Designing a nanobody against Halioglobus ACP phosphodiesterase

Target, ACP phosphodiesterase from Halioglobus: MNHLAHFHLAWPDRALVVGGLEGDYLKGPLPDDIDAGLRRGVRLHRLVDAYTDHHPTIAALRAKFPPELRRFAGILTDLAFDHYLTRHWETYSDLRLEDFTQMTYLSLQEHRSLLSPPARRMAQRMQDYDILSAYGDWHAVPASASRVGEKLRRGNPLTATAPALEKLRPELESAFLDFYPKLLAYAGQQRSDLAADN

Starting nanobody, numbered sequentially along the chain: QVQLVESGGGSVQPGESLRLSCQASGRIFSRMSMAWYRQAPGKQRELVARITGRRGTNYGDSAWGRFTISRDNTRNTVYLQMTSLNVEDTAVYYCNGIEIFIGIFLELDEYWGRGTQVTVSS

Computed backbone of the complex, before any changes:
Amino acid sequence: MNHLAHFHLAWPDRALVVGGLEGDYLKGPLPDDIDAGLRRGVRLHRLVDAYTDHHPTIAALRAKFPPELRRFAGILTDLAFDHYLTRHWETYSDLRLEDFTQMTYLSLQEHRSLLSPPARRMAQRMQDYDILSAYGDWHAVPASASRVGEKLRRGNPLTATAPALEKLRPELESAFLDFYPKLLAYAGQQRSDLAADN
Amino acid sequence: QVQLVESGGGSVQPGESLRLSCQASGRIFSRMSMAWYRQAPGKQRELVARITGRRGTNYGDSAWGRFTISRDNTRNTVYLQMTSLNVEDTAVYYCNGIEIFIGIFLELDEYWGRGTQVTVSS
């Protein structure tokens, strides 16, 4: 999953929201002296990604990608699923998306001292440019995949994903609608387990 | 590539109003955060106003209460309505655009116009 989903799955626990961002930057064994809330948030982030990466629905979706894009299907699916989370937002939240994004930005700023430097820079950019709202635009998916491809290496297939992604839109949406309720239930159980480990 | 073209600059008297326009090329305008900056001679460039894709606004100290930023996504245009102009508003006004990308990378694509001169003198 991408940023919006990690924040949504962590909500309303502010420490889990902060870890929802930091989990993209803090790799490897967690330091012993890490803030307890941040530790739980990074653990939740990692558990969500592992559940997603190994789920049968995701495996079936990956097989529908053109052969040249299959090794990148995880990146593409993560971006597309956050887009479909915005499309189906009212099914999964009682908050308006605009209210959720603003409350998320405020939570990240309130806990700014817990974030690593790159996560702190991303949190500031999210607030300054309202980045989470960009998931609502489908065209951000292939455009952002292209930026990833440009950074990896010249001629990377991610630079030309728009036609394939457009053809796969129904399958991506269907897979999201099947998967996300299962991910919600899983994340809910993991949050309870992590809180018990205080 | 995105190109930003400012227009609407000129010379006016103190107390008058002026409307700046910036037109963006390409189809990515709705995903852009747009801004106006200004630079007076011998001074640093400063933020005048910013508007996000969902029309959230932020104003610099010098613009507060006098200037209004707005956008028309169908015309790929951002506007700066300036009222109650004074001689201290004399500057080159620059259109700025930030292309918004989703995902975990911190890089943003920034675009600048070449600027339009605003001169306020009696």
């Amino acid at each position: 999953m991408n940023h919006l989903a990690h924040f949504h799955l962590a909500w309303p626990d502010r420490a889990l929201v902060v870890g929802g961002l930091e989990g993209d930057y803090l790799k490897g064994p967690l330091p012993d002296d890490i803030d307890a809330g941040l530790r739980r948030g990074v653990r939740l982030h990692r558990l969500v990604d592992a559940y997603t990466d190994h789920h049968p629905t995701i495996a079936a979706l990956r097989a529908k990608f053109p052969p040249e894009l299959r090794r990148f299907a995880g990146i593409l699916t993560d971006l597309a699923f956050d887009h479909y989370l915005t499309r189906h937002w009212e099914t999964y939240s009682d908050l308006r998306l605009e209210d959720f994004t603003q409350m998320t930005y405020l939570s990240l700023q309130e806990h700014r001292s817990l974030l690593s430097p790159p996560a702190r820079r991303m949190a500031q950019r999210m607030q300054d440019y309202d980045i989470l709202s960009a998931y609502g635009d489908w065209h951000a998916v292939p455009a952002s995949a292209s930026r990833v491809g440009e950074k990896l290496r010249r001629g990377n297939p991610l630079t030309a994903t728009a036609p394939a992604l457009e053809k796969l839109r129904p399958e991506l949406e269907s897979a999201f609608l099947d998967f996300y309720p299962k991910l919600l239930a899983y994340a809910g159980q993991q949050r309870s387990d992590l809180a018990a480990d205080n | 590539q995105v190109q930003l073209v400012e227009s609407g600059g000129g010379s006016v008297q103190p107390g008058e109003s002026l409307r700046l326009s910036c037109q963006a090329s390409g189809r990515i305008f709705s995903r852009m955060s747009m801004a106006w900056y200004r630079q007076a001679p011998g001074k640093q460039r400063e933020l005048v106003a910013r508007i996000t894709g969902r029309r959230g606004t932020n104003y610099g100290d010098s613009a507060w209460g006098r200037f209004t930023i707005s956008r028309d996504n169908t015309r790929n245009t951002v506007y700066l309505q300036m009222t109650s102009l004074n001689v201290e508003d004399t500057a080159v006004y620059y259109c700025n655009g930030i292309e918004i990308f989703i995902g975990i990378f911190l890089e943003l694509d920034e675009y600048w116009g070449r600027g339009t001169q605003v001169t306020v003198s009696s």

All structures and binding outcomes here were computed, not measured.

Mutant 1. The swap R54G removed a CDR2 side chain that formed a salt bridge with target E98 and lay against S133. Versus the running best, at this stage the starting nanobody, the variant was predicted to bind about the same, and it was not kept. G54 only grazed target D130, which suggested that the salt bridge had contributed little.

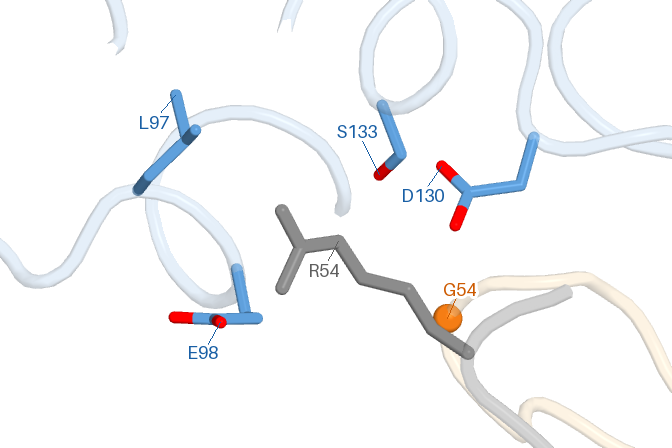
R54G beside target E98, D130 and S133, with the old side chain gray, the new one orange and target residues blue. In every panel, a dashed line is a polar contact in that particular model; only those that persist from model to model count as bonds in the text.

Mutant 2. T52Y/R54Q/I102G/L108G altered four contact residues. T52 had touched target Y129 and D130, R54 target E98 and S133, and L108 target R125 and Y129. I102, in CDR3, had nestled among target L79, A134, Y135, A140 and V141, its backbone hydrogen-bonded to S144. Carrying these swaps, the binder was predicted to bind far worse than the running best. No reliable complex emerged. Stripping two hydrophobic side chains was a plausible cause, though no swap could be singled out.

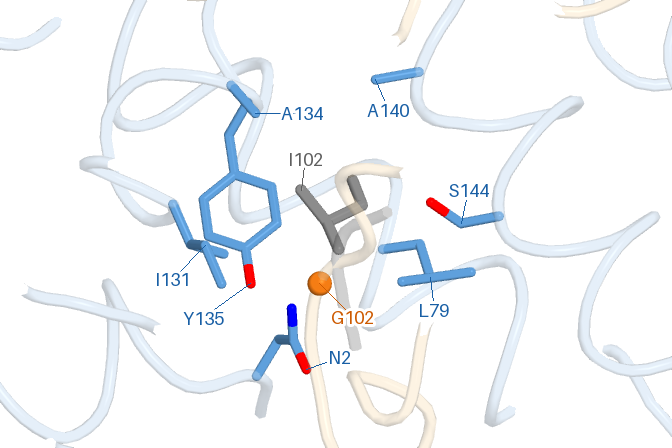
I102G among target L79, A134, Y135, A140 and S144.

Mutant 3. Before S30Y/R54L/G103S/F105M, S30 brushed target D137, R54 paired with target E98, the G103 backbone hydrogen-bonded to target H3 and Y135, and F105 rested on target V148. In the model, the variant looked like a worse binder than the running best. Y30 gained a hydrogen bond to target D137 and contact with H139, and L54 lay on target S133. However, S103 lost both backbone bonds and M105 found no stable partner, losses that may have outweighed the gains.

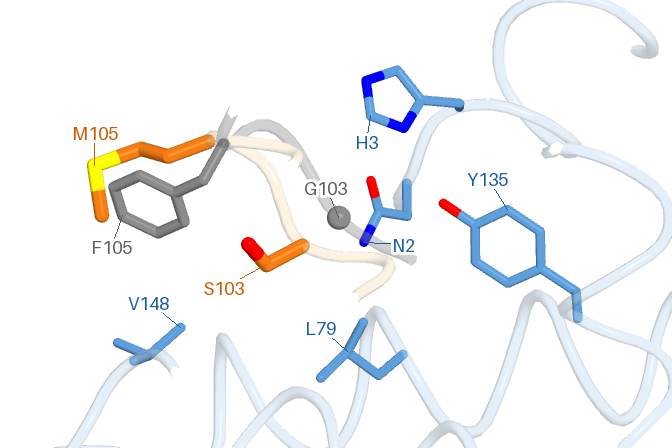
G103S/F105M near target H3, L79, Y135 and V148.

Mutant 4. R31Y/S33T/I104L/F105D replaced R31, which bridged to target D137 and touched A140; S33, on target Y129; I104, loosely near target H3, D24 and M122; and F105, on target V148. For the complex, the change was computed to be about affinity-neutral, and it was set aside. Y31 spread over target A134, D137, H139 and A140, T33 stayed on target Y129, and L104 took over target V148 as D105 disengaged. Binder I102 lost some packing, so gains and losses may have cancelled.

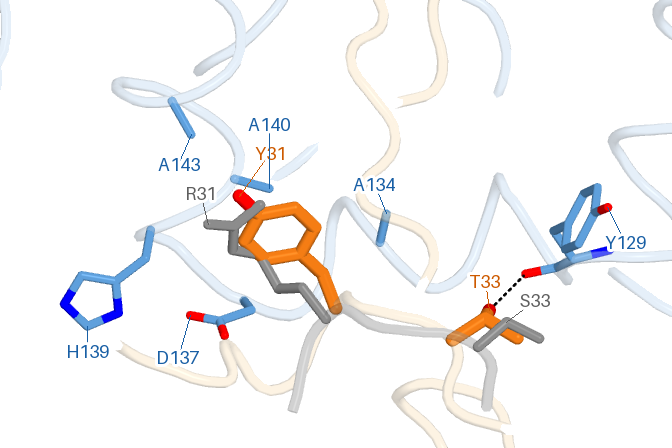
R31Y/S33T near target Y129, D137, H139 and A140.

Mutant 5. R54V/I102P changed the partner of target E98 and the isoleucine lodged between target L79, Y135 and their neighbors. With these swaps made, predicted binding was comparable, and the running best stood. V54 made no lasting contact. P102 gave up target L79 and V141 but retained A134, Y135, A140 and the backbone bond to S144. A compact nonpolar ring apparently filled enough of this pocket.

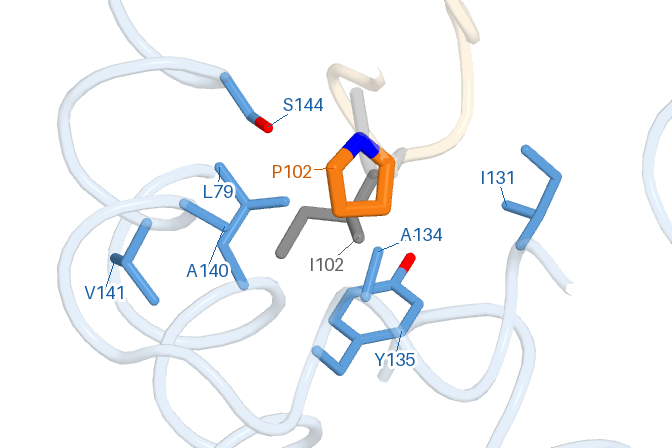
I102P among target A134, Y135, A140 and S144.

Mutant 6. F101I replaced a CDR3 ring lying along the target helix bearing A143, S144 and R147. With F101I, the modelled binder gripped the target far worse. There was no trustworthy pose to inspect. Isoleucine branches right beside the backbone, and that shape may have fitted poorly against the helix.

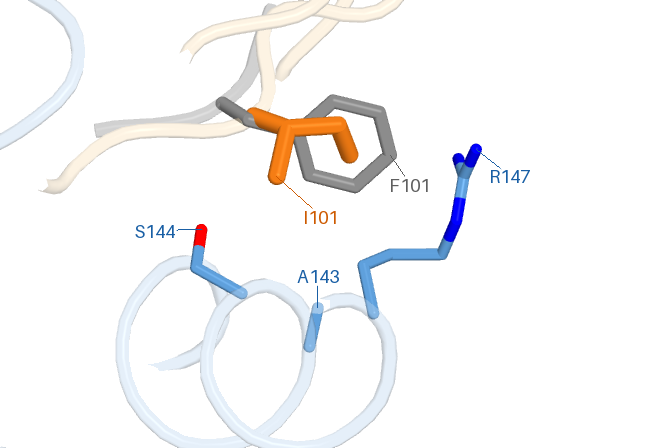
F101I beside target A143, S144 and R147.

Mutant 7. S33V/R54K/G103N/F105L changed the residues touching target Y129, E98 and S133, H3 and Y135, and V148, respectively. Set against the running best, the variant was expected to bind about equally, and it was not adopted. V33 and K54 stayed on target Y129 and S133. N103 exchanged its backbone bonds for contact with target V148, while L105 just reached target M122. Glycine at 103 thus seemed replaceable in some settings.

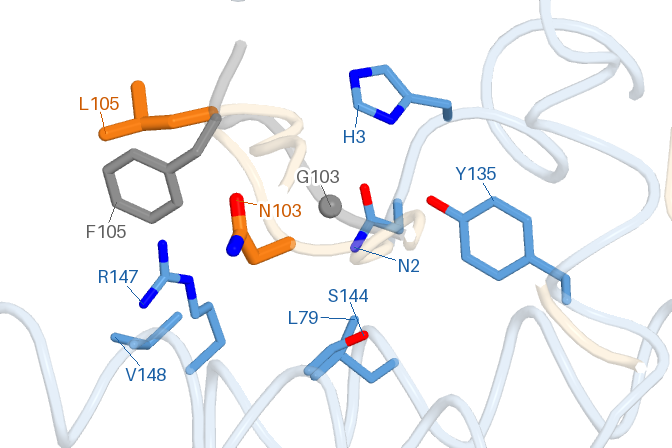
G103N/F105L near target H3, Y135 and V148.

Mutant 8. I98V/I104R shortened a side chain on target Y129 and put a positive charge where I104 had only skimmed target H3, D24 and M122. Carrying this pair, the binder was predicted to bind better, and it became the running best. V98 still touched target Y129, while R104 formed salt bridges with target D24 and D49 and a backbone hydrogen bond to N2. Pairing with these two acids was the likeliest source of the gain, although the swaps were not tested separately.

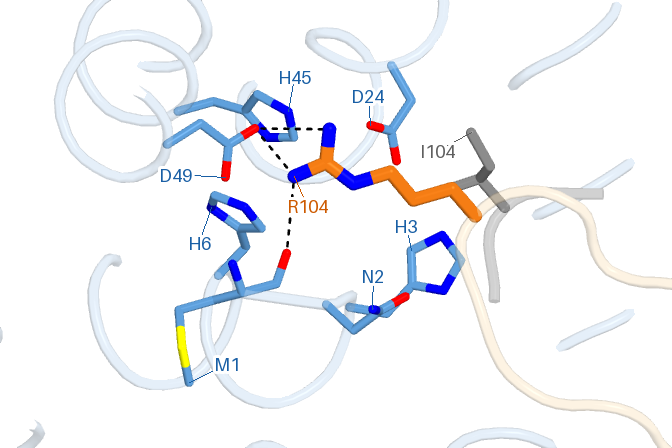
I104R near target N2, H3, D24 and D49.

Mutant 9. I102F/G103F placed adjacent rings where I102 filled the pocket at target L79 and Y135 and G103 bonded to Y135 through its backbone. The variant looked like a far worse binder than the running best in the prediction. F102 retained target Y135, A140 and S144 but lost L79, A134 and V141. F103 reached target I75, L79 and V148 without the Y135 bond. Together, the rings were probably too bulky for the loop to seat as before.

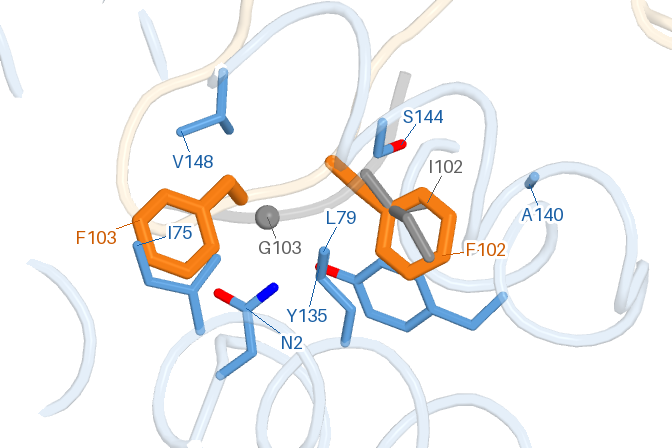
I102F/G103F among target I75, L79, Y135, A140 and V148.

Mutant 10. F101L/R104K exchanged the ring on target A143, S144 and R147 and the arginine bridging target D24 and D49. The computed effect on affinity was roughly neutral, so the running best remained. L101 preserved those helix contacts, and K104 both salt bridges. Since leucine was tolerated at 101 where isoleucine was not, shape seemed to matter more than aromaticity. At 104, either long cation appeared to serve.

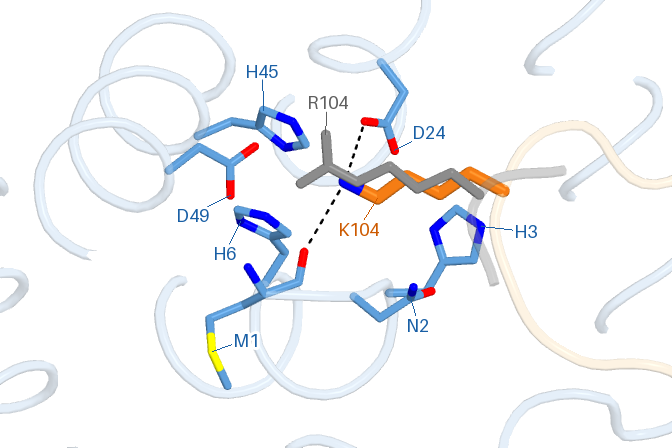
R104K near target M1, D24 and D49.

Mutant 11. G53I added a side chain at a CDR2 position with no persistent target contact. Once it was made, predicted binding was better, and the variant became the running best. I53 settled on target S133 and A134, and binder T52 regained contact with target D130. As the only swap, G53I earned the credit, probably by covering unused surface with a hydrophobic group.

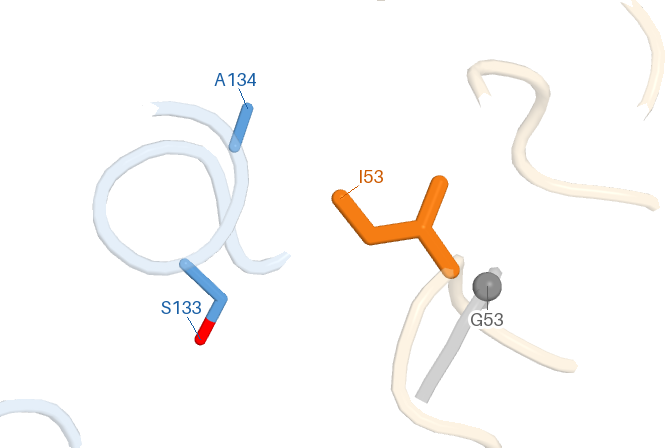
G53I beside target S133 and A134.

Mutant 12. I102K introduced a charge where isoleucine touched target L79, A134, Y135, A140 and V141. With I102K, the binder was predicted to grip the target far worse. The lysine reached target N2 and H3 and formed a salt bridge with D82, but of the old packing partners it kept only Y135. Binder G103 also lost its bond to target Y135. The new ion pair apparently could not repay the lost packing and the cost of burying a charge.

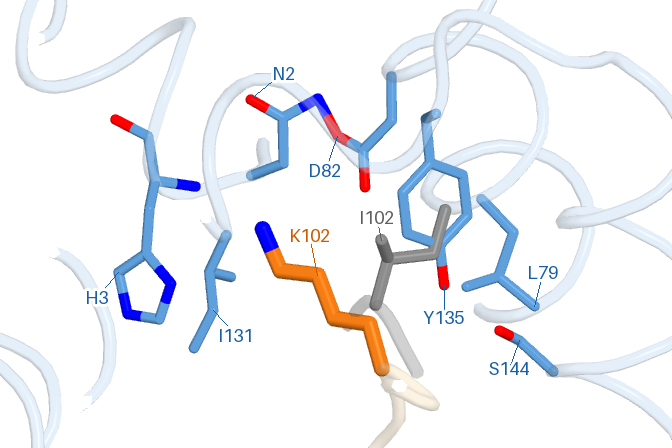
I102K near target H3, L79, D82 and Y135.

Mutant 13. R50N/I102R changed a CDR2 residue resting on target Y129 and the occupant of the pocket at target Y135. Relative to the running best, the variant was computed to bind far more weakly. No dependable pose was found. A long cation at 102 had already fared badly alone, making arginine the likelier culprit, though R50N may have contributed.

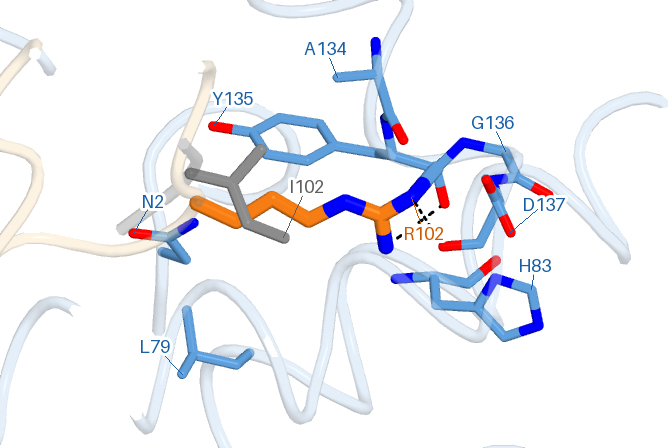
I102R near target L79, A134 and Y135.

Mutant 14. S33Y/R104I enlarged the serine on target Y129 and removed the arginine that bridged target D24 and D49 and bonded to the M1 backbone. Carrying both, the binder was expected to bind far worse than the running best. Y33 still touched target Y129, but I104 made only glancing contacts, and binder I53 and I100 both left target A134. The lost salt bridges were a possible cause, but this mutant could not apportion the blame.

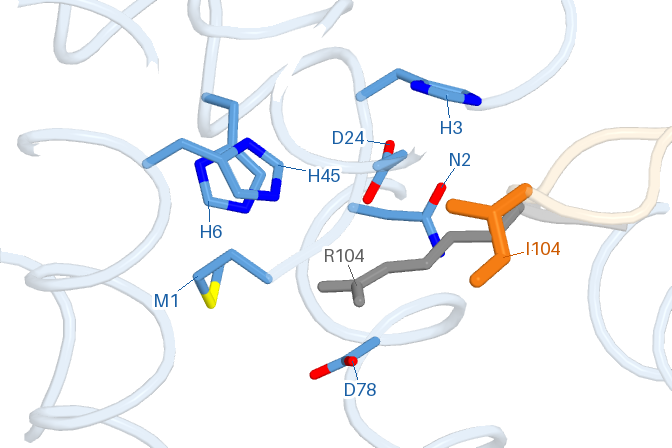
R104I near target M1, H3 and D24.

Mutant 15. S33Y was made alone, again replacing the small CDR1 residue against target Y129. The modelled variant looked like a far worse binder than the running best. Y33 packed on target Y129 and hydrogen-bonded to its backbone, yet binder R31 lost its packing on target D137 and A140, and binder T52 left target D130. The ring probably displaced its neighbors. Because this swap sufficed for a large loss, the previous mutant said little about R104I.

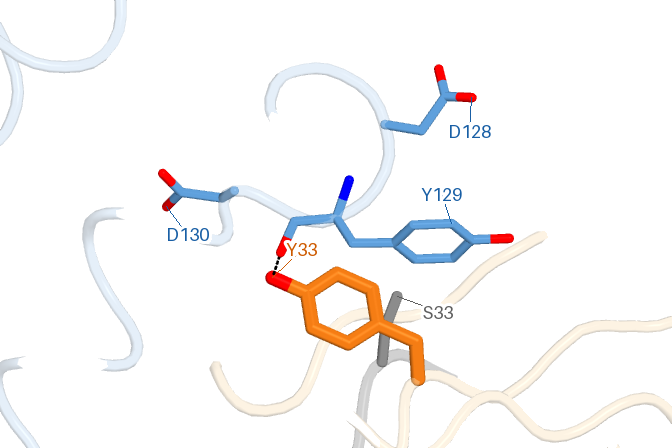
S33Y beside target D128, Y129 and D130.

Mutant 16. S33V/I102P combined swaps at the serine on target Y129 and the isoleucine in the target Y135 pocket. The pair was predicted to be affinity-enhancing and was carried forward as the running best. V33 stayed on target Y129, and P102 held target A134, Y135, A140 and the S144 bond. Binder L106 gained target R125, and binder R31 bridged to target D137. Each swap had previously appeared in a neutral mutant, and the contacts did not clearly explain the gain. Proline may have stiffened the loop in a useful shape.

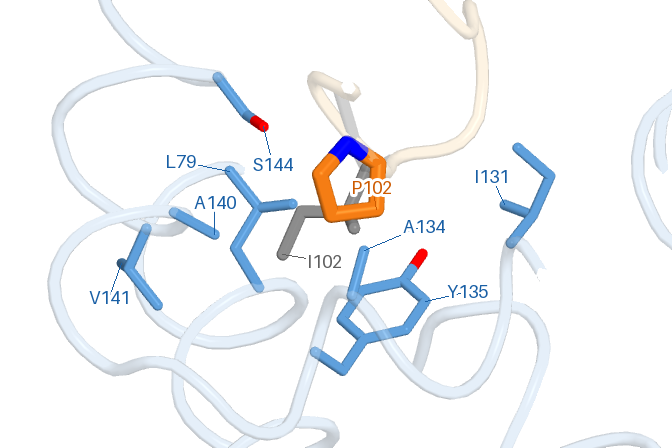
I102P among target A134, Y135, A140 and S144.

Mutant 17. In I28D/R54V/E99L/L106A, I28 and E99 had no regular target partners, R54 had engaged target E98 and S133, and L106 had lain on target M122, R125 and I131. With these made, binding was predicted to be better, giving a new running best. D28 and L99 remained unengaged, and V54 touched target S133. A106 kept target M122 and I131 and made a backbone hydrogen bond to R125. Binder R104 gained a backbone bond to target H3, and binder F105 met target D24. The smaller residue at 106 may have let CDR3 sit closer, but no swap was isolated.

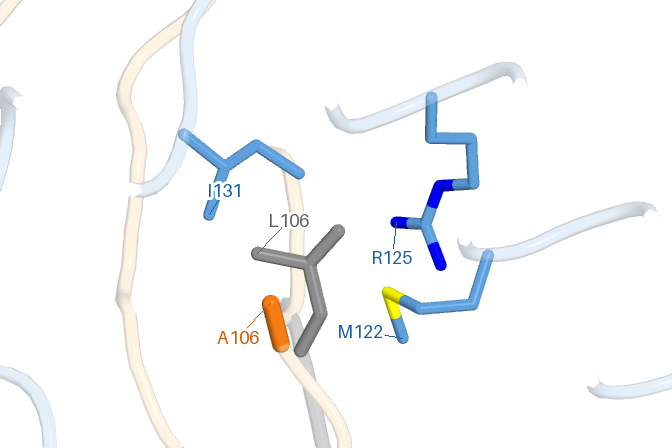
L106A beside target M122, R125 and I131.

Mutant 18. P102A/D109N trimmed the proline on target A134, Y135 and A140 and neutralized the aspartate paired with target R147. With these swaps, the binder gripped the target worse in the model and was discarded. A102 retained only target Y135 and the S144 bond, and N109 reduced the salt bridge to a hydrogen bond. An underfilled pocket, weaker charge attraction or both could have been responsible.

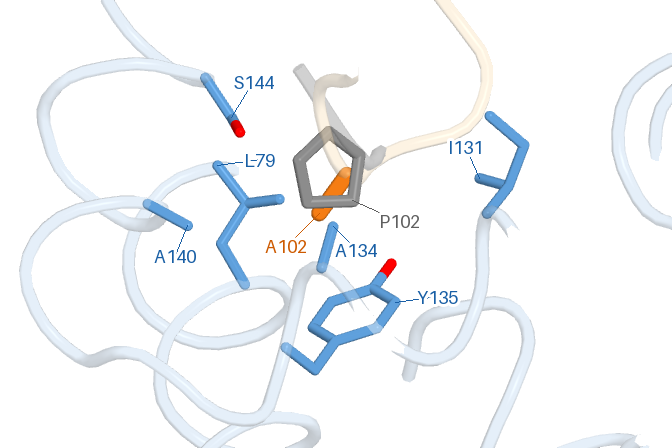
P102A among target A134, Y135, A140 and S144.

The overall best was mutant 17, predicted to bind far better than the start, with a confidently modelled interface. It had accumulated I28D/S33V/G53I/R54V/I98V/E99L/I102P/I104R/L106A.

Final nanobody: QVQLVESGGGSVQPGESLRLSCQASGRDFSRMVMAWYRQAPGKQRELVARITIVRGTNYGDSAWGRFTISRDNTRNTVYLQMTSLNVEDTAVYYCNGVLIFPGRFAELDEYWGRGTQVTVSS

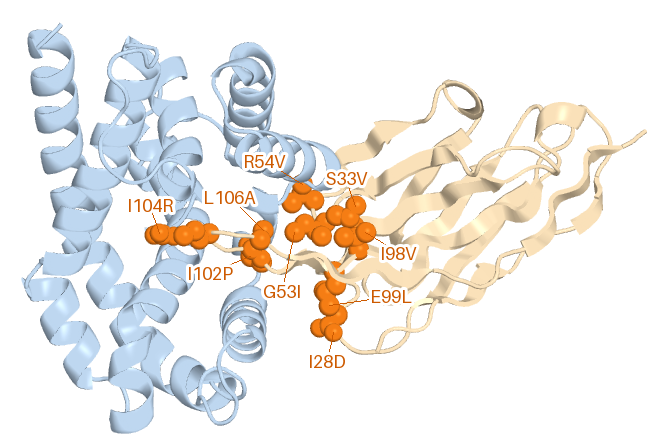
The whole final complex, with the target pale blue, the binder pale orange and side chains that differ from the start as orange spheres.

The predictions favored an interface carried mainly by CDR3. Binder position 102 suited a moderately sized nonpolar residue, proline or isoleucine, against target A134, Y135 and A140, with its backbone bonded to S144. Position 101 accepted phenylalanine or leucine along target A143, S144 and R147. A long cation at 104 matched target D24 and D49, while binder E107 and D109 paired with target R147, and E107 also with K151. The best design kept glycine at 103 and had alanine at 106, both making backbone bonds to the target.

Target Y129 was surrounded by binder V33, R50, V98, I100 and L108, and the models favored keeping position 33 small. A hydrophobic side chain at 53 usefully covered target S133 and A134, whereas 54 tolerated several residues and needed no salt bridge.

The predictions argued most clearly against tyrosine at 33, isoleucine at 101 and lysine at 102. Glycine, alanine, arginine or phenylalanine at 102, and phenylalanine at 103, were also suspect, though seen only alongside other swaps. A new salt bridge or hydrogen bond did not rescue a design that gave up established packing to make it.